# Design review: a minibinder for a Methanobacteriales RNA-binding protein

A phenylalanine on a β-strand, set among charged side chains, marked the binding site on this RNA-binding protein from Methanobacteriales. The starting binder had 69 residues and three helices. All structures and binding effects described here were computed, and none was measured.

Target sequence, possibly a single domain: MIHNISYRLMVYGTEDEEKVIEALRNVIPGATPERESAEGYHGNPITVLRGRLDRRRSLREFMEKFTEVFRGRMDELEDRFDENGNLFLRLDKQKALEGVWEPVRHGDAIHLKIKVEAYPAKREVAVENIRKILE

Starting binder: NITFKEVIKDDVKESMLKHKEKERKKAEKEALKEINKAAKKNPDDPVKALFIAQKIIDKYEKKLEKKAQ

Predicted complex (target, then binder):
């Protein structure tokens, strides 16, 4: 179904990092992100959490929940594919903490780059493959 | 094993995917040019570069939204 998922999210200095990781784990169970911290723009610390999911069992688990959430909602995803068959999905970070997968286009989000299995690796093939899964 | 450069490219592309390809590609090119210029001023702080890149992306995305109206 998919080859891998790359993910990234931010922890701002006013946030509880454990809760931010909990939000991430509501999307990617068992995620163990790499972290890098630096002083932010106004002297507030920021931390980048990122990682990659490429193990077959983990990808299948993600896809089962993804399919449950987005069944019948392909129209919300069609314009999020690039020309190489990657599906880009931003999920609202605060809604994710609540266990709700809410796609957004802006703001504080969990960023996902999902490499869709497509042969050839083209947008139209990836779109059709995901559409069939979500039917 | 994602580099910060790859993350910045992905963020620029993702933010603009909903727009018409010609306008999107032009805005992507201009945004990346501005981001690269700003990154040269912060060569040893990739997290700060990512933060600045997000601000630049928001600027160009707003420009695209304004044109679509």
């Amino acid at each position: 179904m998919i080859h891998n998922i790359s993910y990234r999210l931010m922890v701002y200095g006013t946030e509880d990092e454990e809760k931010v990781i909990e939000a991430l784990r509501n999307v990617i169970p068992g995620a163990t992100p790499e972290r890098e911290s630096a002083e932010g723009y106004h002297g507030n610390p920021i931390t980048v959490l990122r990682g990659r999911l490429d193990r077959r069992r983990s990808l299948r688990e993600f896809m089962e929940k993804f399919t449950e959430v987005f069944r019948g909602r392909m129209d919300e995803l069609e314009d999020r594919f690039d020309e190489n068959g990657n599906l880009f999905l931003r999920l609202d970070k605060q809604k994710a903490l609540e266990g709700v997968w809410e796609p957004v286009r802006h703001g504080d989000a969990i960023h996902l780059k999902i490499k869709v299995e497509a042969y050839p690796a083209k947008r139209e093939v990836a779109v059709e493959n995901i559409r069939k899964i979500l039917e | 094993n994602i580099t910060f450069k790859e993350v910045i490219k992905d963020d620029v592309k993702e933010s603009m995917l909903k727009h018409k390809e010609k306008e999107r590609k032009k805005a992507e090119k201009e945004a990346l040019k501005e981001i690269n210029k700003a990154a040269k001023k912060n060569p040893d702080d990739p997290v700060k570069a990512l933060f600045i890149a997000q601000k630049i992306i928001d600027k160009y995305e707003k420009k695209l939204e304004k044109k679509a109206q």

Each candidate was made from the running best, initially the starting binder.

## F4W and D10E

Predicted binding after F4W and D10E, both in helix 1, was sharply reduced. Binder F4 had rested against target E36, while D10 lay against target F88 and formed a salt bridge with K113. The candidate could not be placed reliably, and the effects of the larger ring and the longer acid could not be separated.

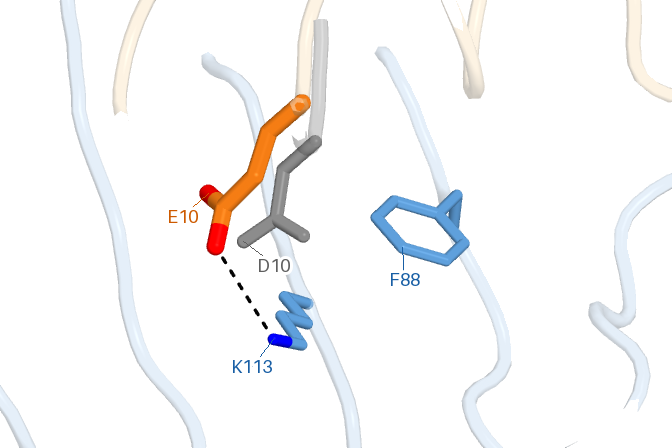
D10E beside target F88 and K113, with the old side chain gray, the new one orange and target residues blue. These views use one predicted model apiece and draw its polar contacts as dashes; the description keeps to bonds found in a majority of the models.

## E6A and E65Y

The binder was altered by E6A in helix 1 and E65Y in helix 3, and its modelled grip loosened greatly. Neither original residue had a steady target contact, and no dependable complex emerged, so the contacts left this loss unexplained.

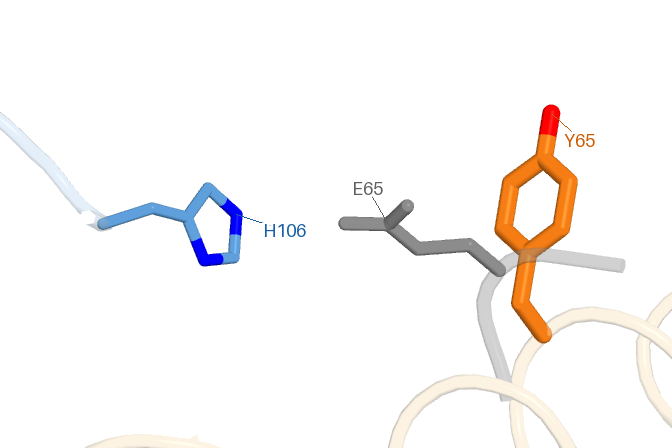
E65Y with target H106.

## E14L

The E14L candidate was predicted to perform far worse than the running best. On helix 1, binder E14 had lain against target F88 and paired with R90. With leucine the binding mode became uncertain, plausibly because a hydrocarbon side chain cannot balance the arginine's charge.

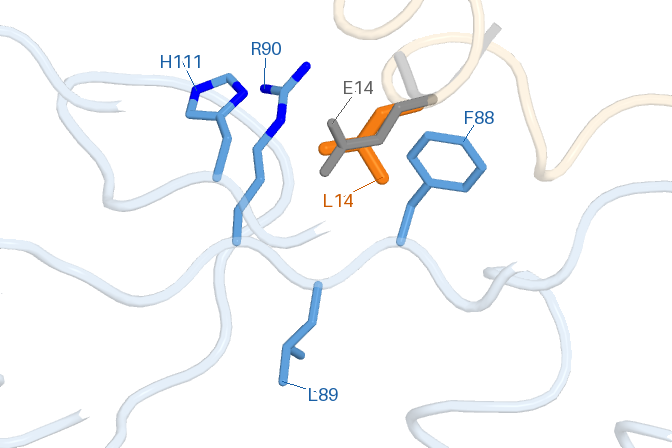
E14L with target F88, R90 and H111.

## I2F

The I2F candidate showed improved predicted binding and became the running best. In the binder's N-terminal loop, I2 had made a backbone hydrogen bond to target R50, whereas F2 packed against that residue. An aromatic ring can lie favorably along an arginine, which may explain the gain.

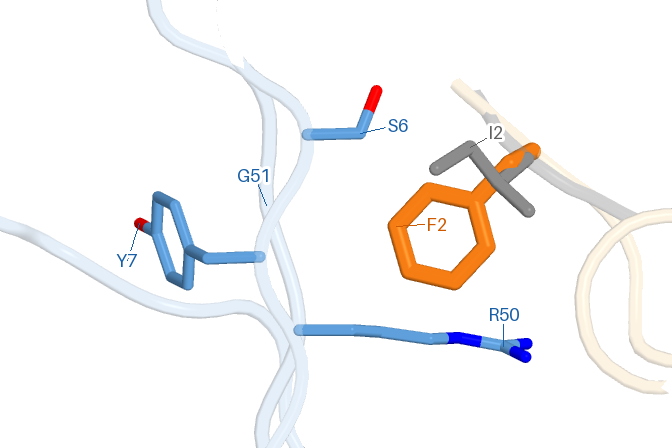
I2F with target S6, Y7, R50 and G51.

## K48L

K48L, in helix 3, was expected to weaken binding and was dropped. Binder K48 had leaned on target Y41, but leucine found no lasting contact. Lysine's longer, flexible chain may have been needed to reach the ring.

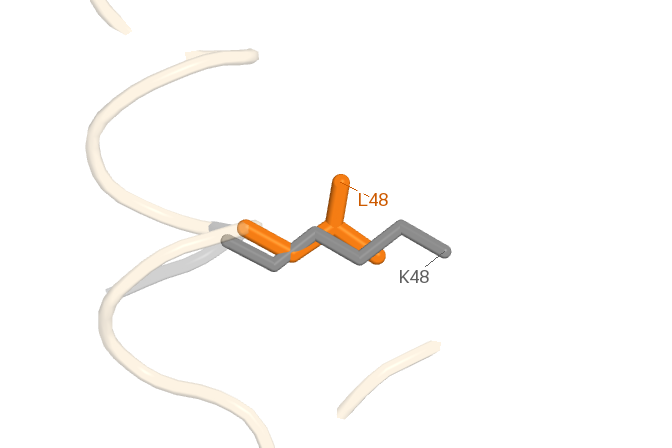
K48L, with the old binder laid onto the new pose and no target residue near enough to draw.

## I52V

Computed binding after I52V was essentially unchanged, and isoleucine stayed. Binder I52, in helix 3, had only grazed target Y41. The shorter valine gave up that contact, which apparently contributed little.

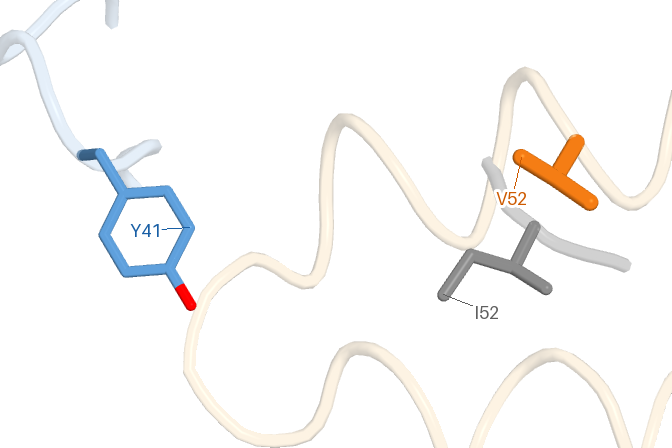
I52V with target Y41.

## L17M

L17M altered helix 1 and loosened the binder's predicted grip. Binder L17 had nestled against target R80, F81, D82 and F88, and methionine exchanged the D82 contact for D79. Binder R24 also lost its salt bridge to target E83, and binder K18 came against the like-charged target R105. Branched leucine may have seated the helix better among these charges.

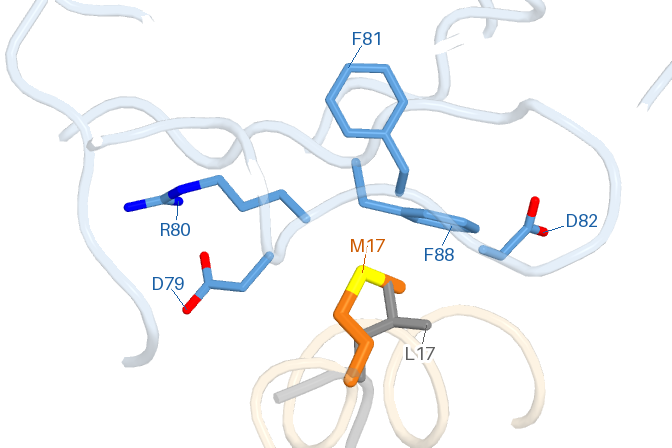
L17M with target D79, R80, F81, D82 and F88.

## D11W

The D11W candidate performed worse than the running best in the predictions. Binder D11, in helix 1, had formed a salt bridge with target R8. Tryptophan removed the charge and added bulk, either of which could explain why no reliable placement was found.

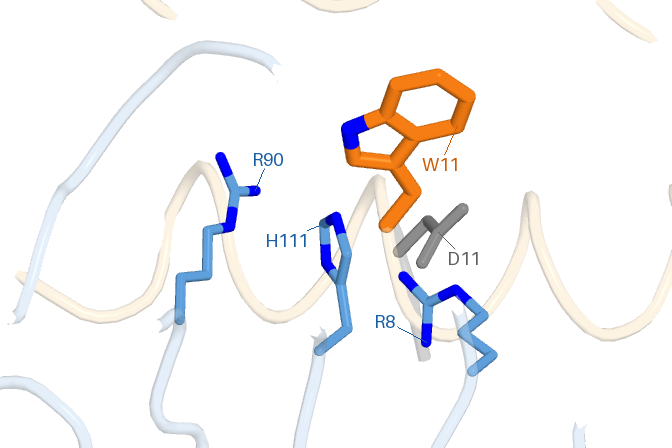
D11W with target R8, R90 and H111.

## E14D and H19F

The candidate with E14D and H19F showed improved modelled binding, and both edits were carried forward. Binder D14 kept the contact with target F88 and the salt bridge to R90, though it no longer packed against that arginine. Binder position 19, in a loop, had no steady target contact before or after. The shorter acid may have fitted better, but neither edit was tested alone.

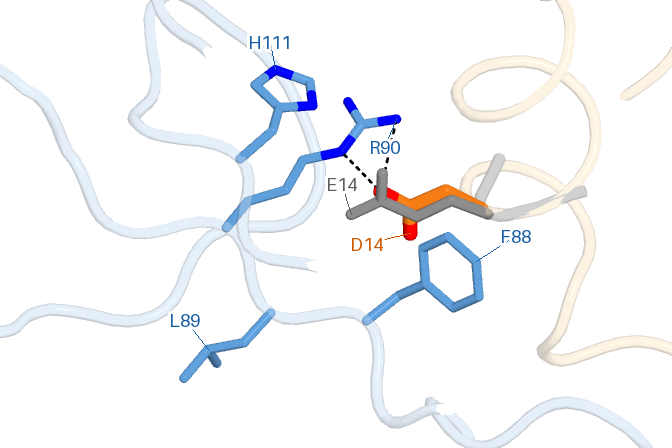
E14D with target F88, R90 and H111.

## D45S and V47E

Together, D45S and V47E were expected to weaken binding. Binder loop residue D45 had brushed target E39, a contact that serine lost. In helix 3, binder V47 had covered target A38, G40 and I46, while glutamate retained only I46. A charge probably suited this nonpolar patch poorly, although D45S may have shared the blame.

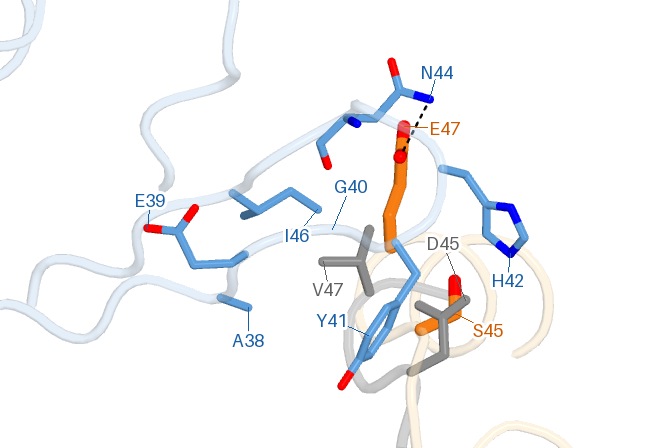
V47E and D45S with target residues including A38, E39, G40 and I46.

## F51H

Predicted binding after F51H was reduced. Binder F51, in helix 3, had rested on target Y41, whereas histidine only skimmed target I46. The smaller, more polar ring presumably offered less hydrophobic contact.

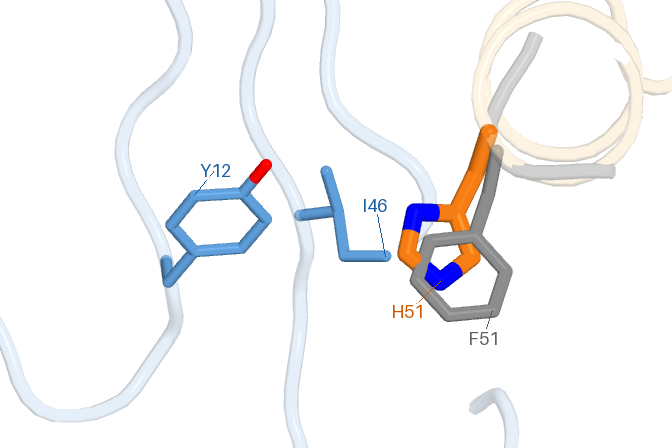
F51H with target Y12 and I46, the old binder laid onto the new pose.

## S15F

With S15F in helix 1, the binder's computed grip loosened. Serine's hydrogen bond to target R90 gave way to packing against R90 and H111. Binder D14 also gained packing against target R90, as did binder F51 against target I46. The added contact apparently did not repay the lost hydrogen bond or the cost of fitting in a ring.

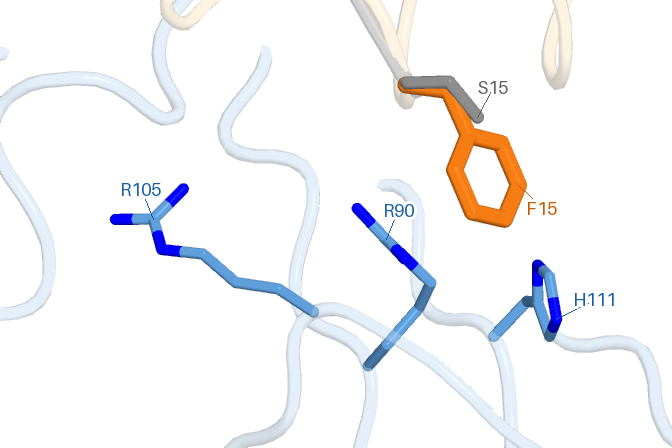
S15F with target R90, R105 and H111.

## E61D

The E61D candidate was predicted to perform far worse than the running best. Binder E61, in helix 3, had only a glancing contact with target H106, yet shortening it left no trustworthy complex. Lost reach was a possible cause, but so faint a contact did not explain the size of the drop.

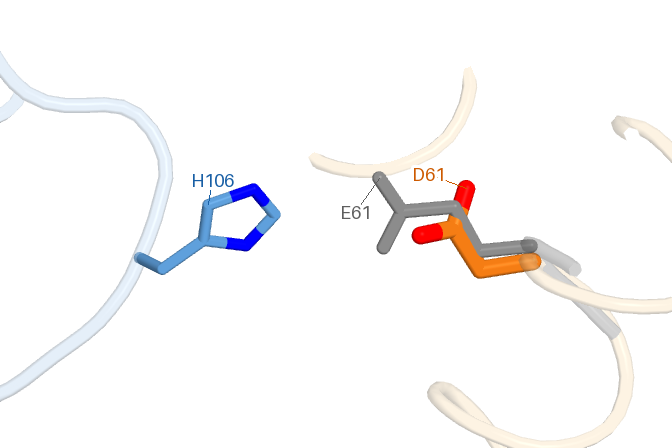
E61D with target H106.

## D10Q

The D10Q candidate showed greatly reduced predicted binding. Binder D10 had touched target F88 and paired with K113, and with neutral glutamine the binder's position became uncertain. Charge probably mattered, and length may have too, since the earlier candidate containing D10E also fared badly, albeit alongside F4W.

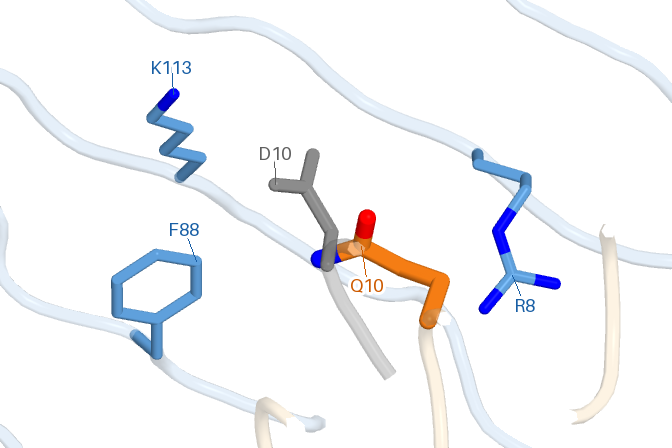
D10Q with target R8, F88 and K113.

## D14Y

D14Y was expected to weaken binding severely. The tyrosine lay against target F88, R90 and R105 and hydrogen-bonded to R80 and the V104 backbone. However, target R90 lost its salt bridge to binder position 14 and its hydrogen bond to binder S15. Gains elsewhere, including a bridge from binder D11 to R90, seemingly could not replace that arrangement.

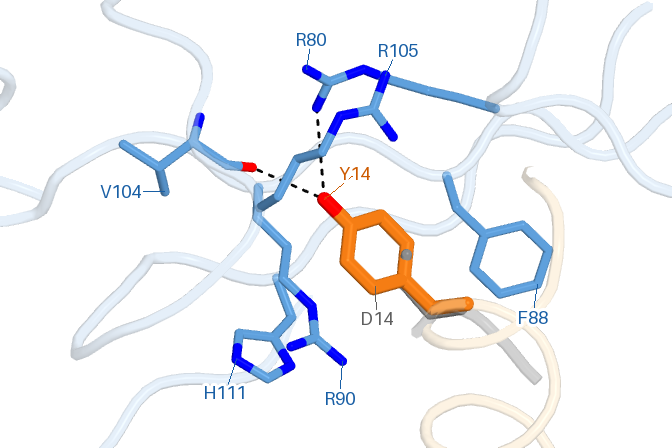
D14Y with target R80, F88, R90, V104 and R105.

## D14N

Modelled binding after D14N fell steeply. Asparagine, close to aspartate in size and shape, kept the contact with target F88 but lost the salt bridge to R90. Together with the leucine and tyrosine results, this pointed to negative charge as the main requirement at binder position 14.

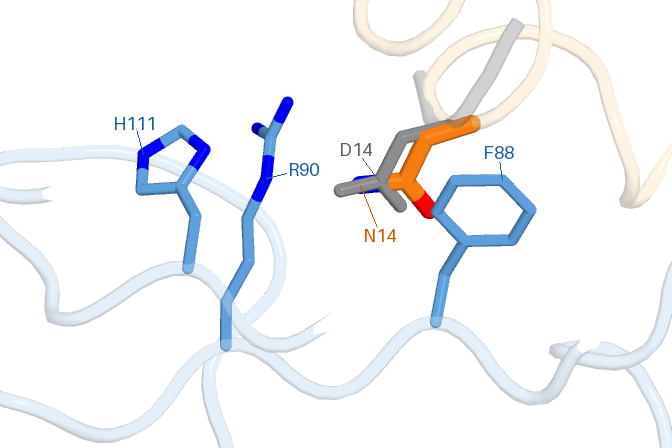
D14N with target F88, R90 and H111.

## N42H

The binder was altered by N42H, which tightened its predicted grip and was carried forward. This loop position had no steady target contact with either side chain. Elsewhere, binder T3 gained a backbone hydrogen bond to target R50, and binder F51 settled against target I46. The benefit appeared indirect, and the contacts did not reveal how it arose.

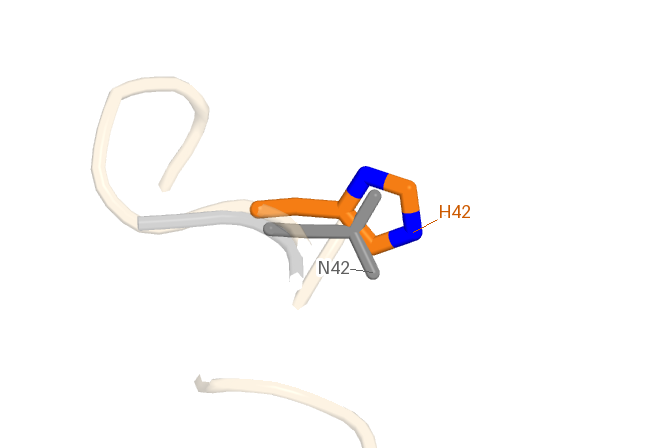
N42H, with the old binder laid onto the new pose and no target residue near enough to draw.

## K18P

The K18P candidate was computed to perform worse than the running best. Binder loop residue K18 had lightly touched target D79, R105 and H106. Proline packed against D79 and some packing appeared elsewhere, but the hydrogen bonds from binder T3 to target R50 and from binder S15 to target R90 disappeared. Proline's constrained backbone may have shifted the neighboring helix 1.

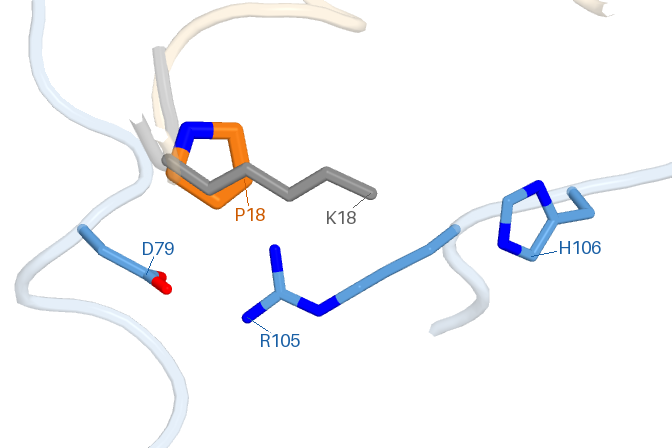
K18P with target D79, R105 and H106.

## The design with I2F, E14D, H19F and N42H

The overall best design: NFTFKEVIKDDVKDSMLKFKEKERKKAEKEALKEINKAAKKHPDDPVKALFIAQKIIDKYEKKLEKKAQ

It carried I2F, E14D, H19F and N42H and was predicted to bind far better than the starting binder, with a confidently modelled interface. Helix 1 supplied most of the contact, across the target's strands.

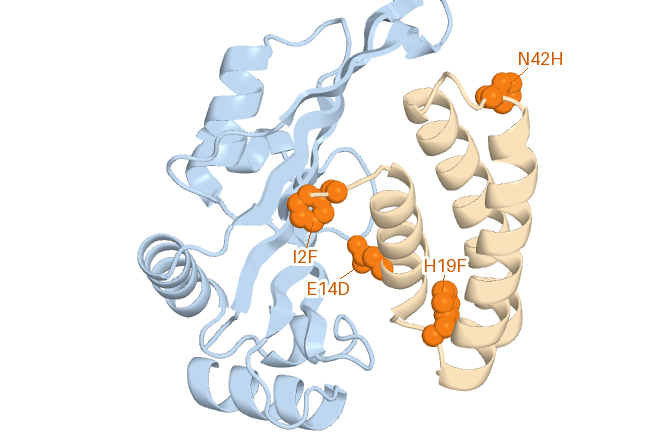
The final complex, with the target pale blue, the binder pale orange and the side chains changed by I2F, E14D, H19F and N42H as orange spheres.

## What this target wants from a binder

The predictions favored a helix that surrounded target F88 while pairing acids with the nearby basic residues: binder D10 with target K113, D11 with R8, and D14 with R90. The case for negative charge was clearest at position 14. On the same helix, they favored a small hydrogen-bonding serine at 15 and leucine at 17, against target R80 to D82 and F88. Binder K13 and R24 met the target's acidic D82–E83 loop, though neither was varied.

Around this core, the predictions favored phenylalanine at binder positions 2 and 51, lysine at 48 and the longer acid at 61, which finally hydrogen-bonded to target H106. Binder F4 against target E36, V48 and R50, and V47 against A38 and I46, supplied nonpolar packing, though each was tested only in a paired edit. F2 was not among the final design's steady contacts, so its benefit, like that of H42, may have been partly indirect.

The predictions argued against neutralizing the acids at 10, 11 and 14, replacing polar partners of the target's arginines with bulky rings, putting proline at 18 and, less certainly, placing a charge at 47. Candidates that gained packing while giving up a polar link to target R90 consistently fared worse.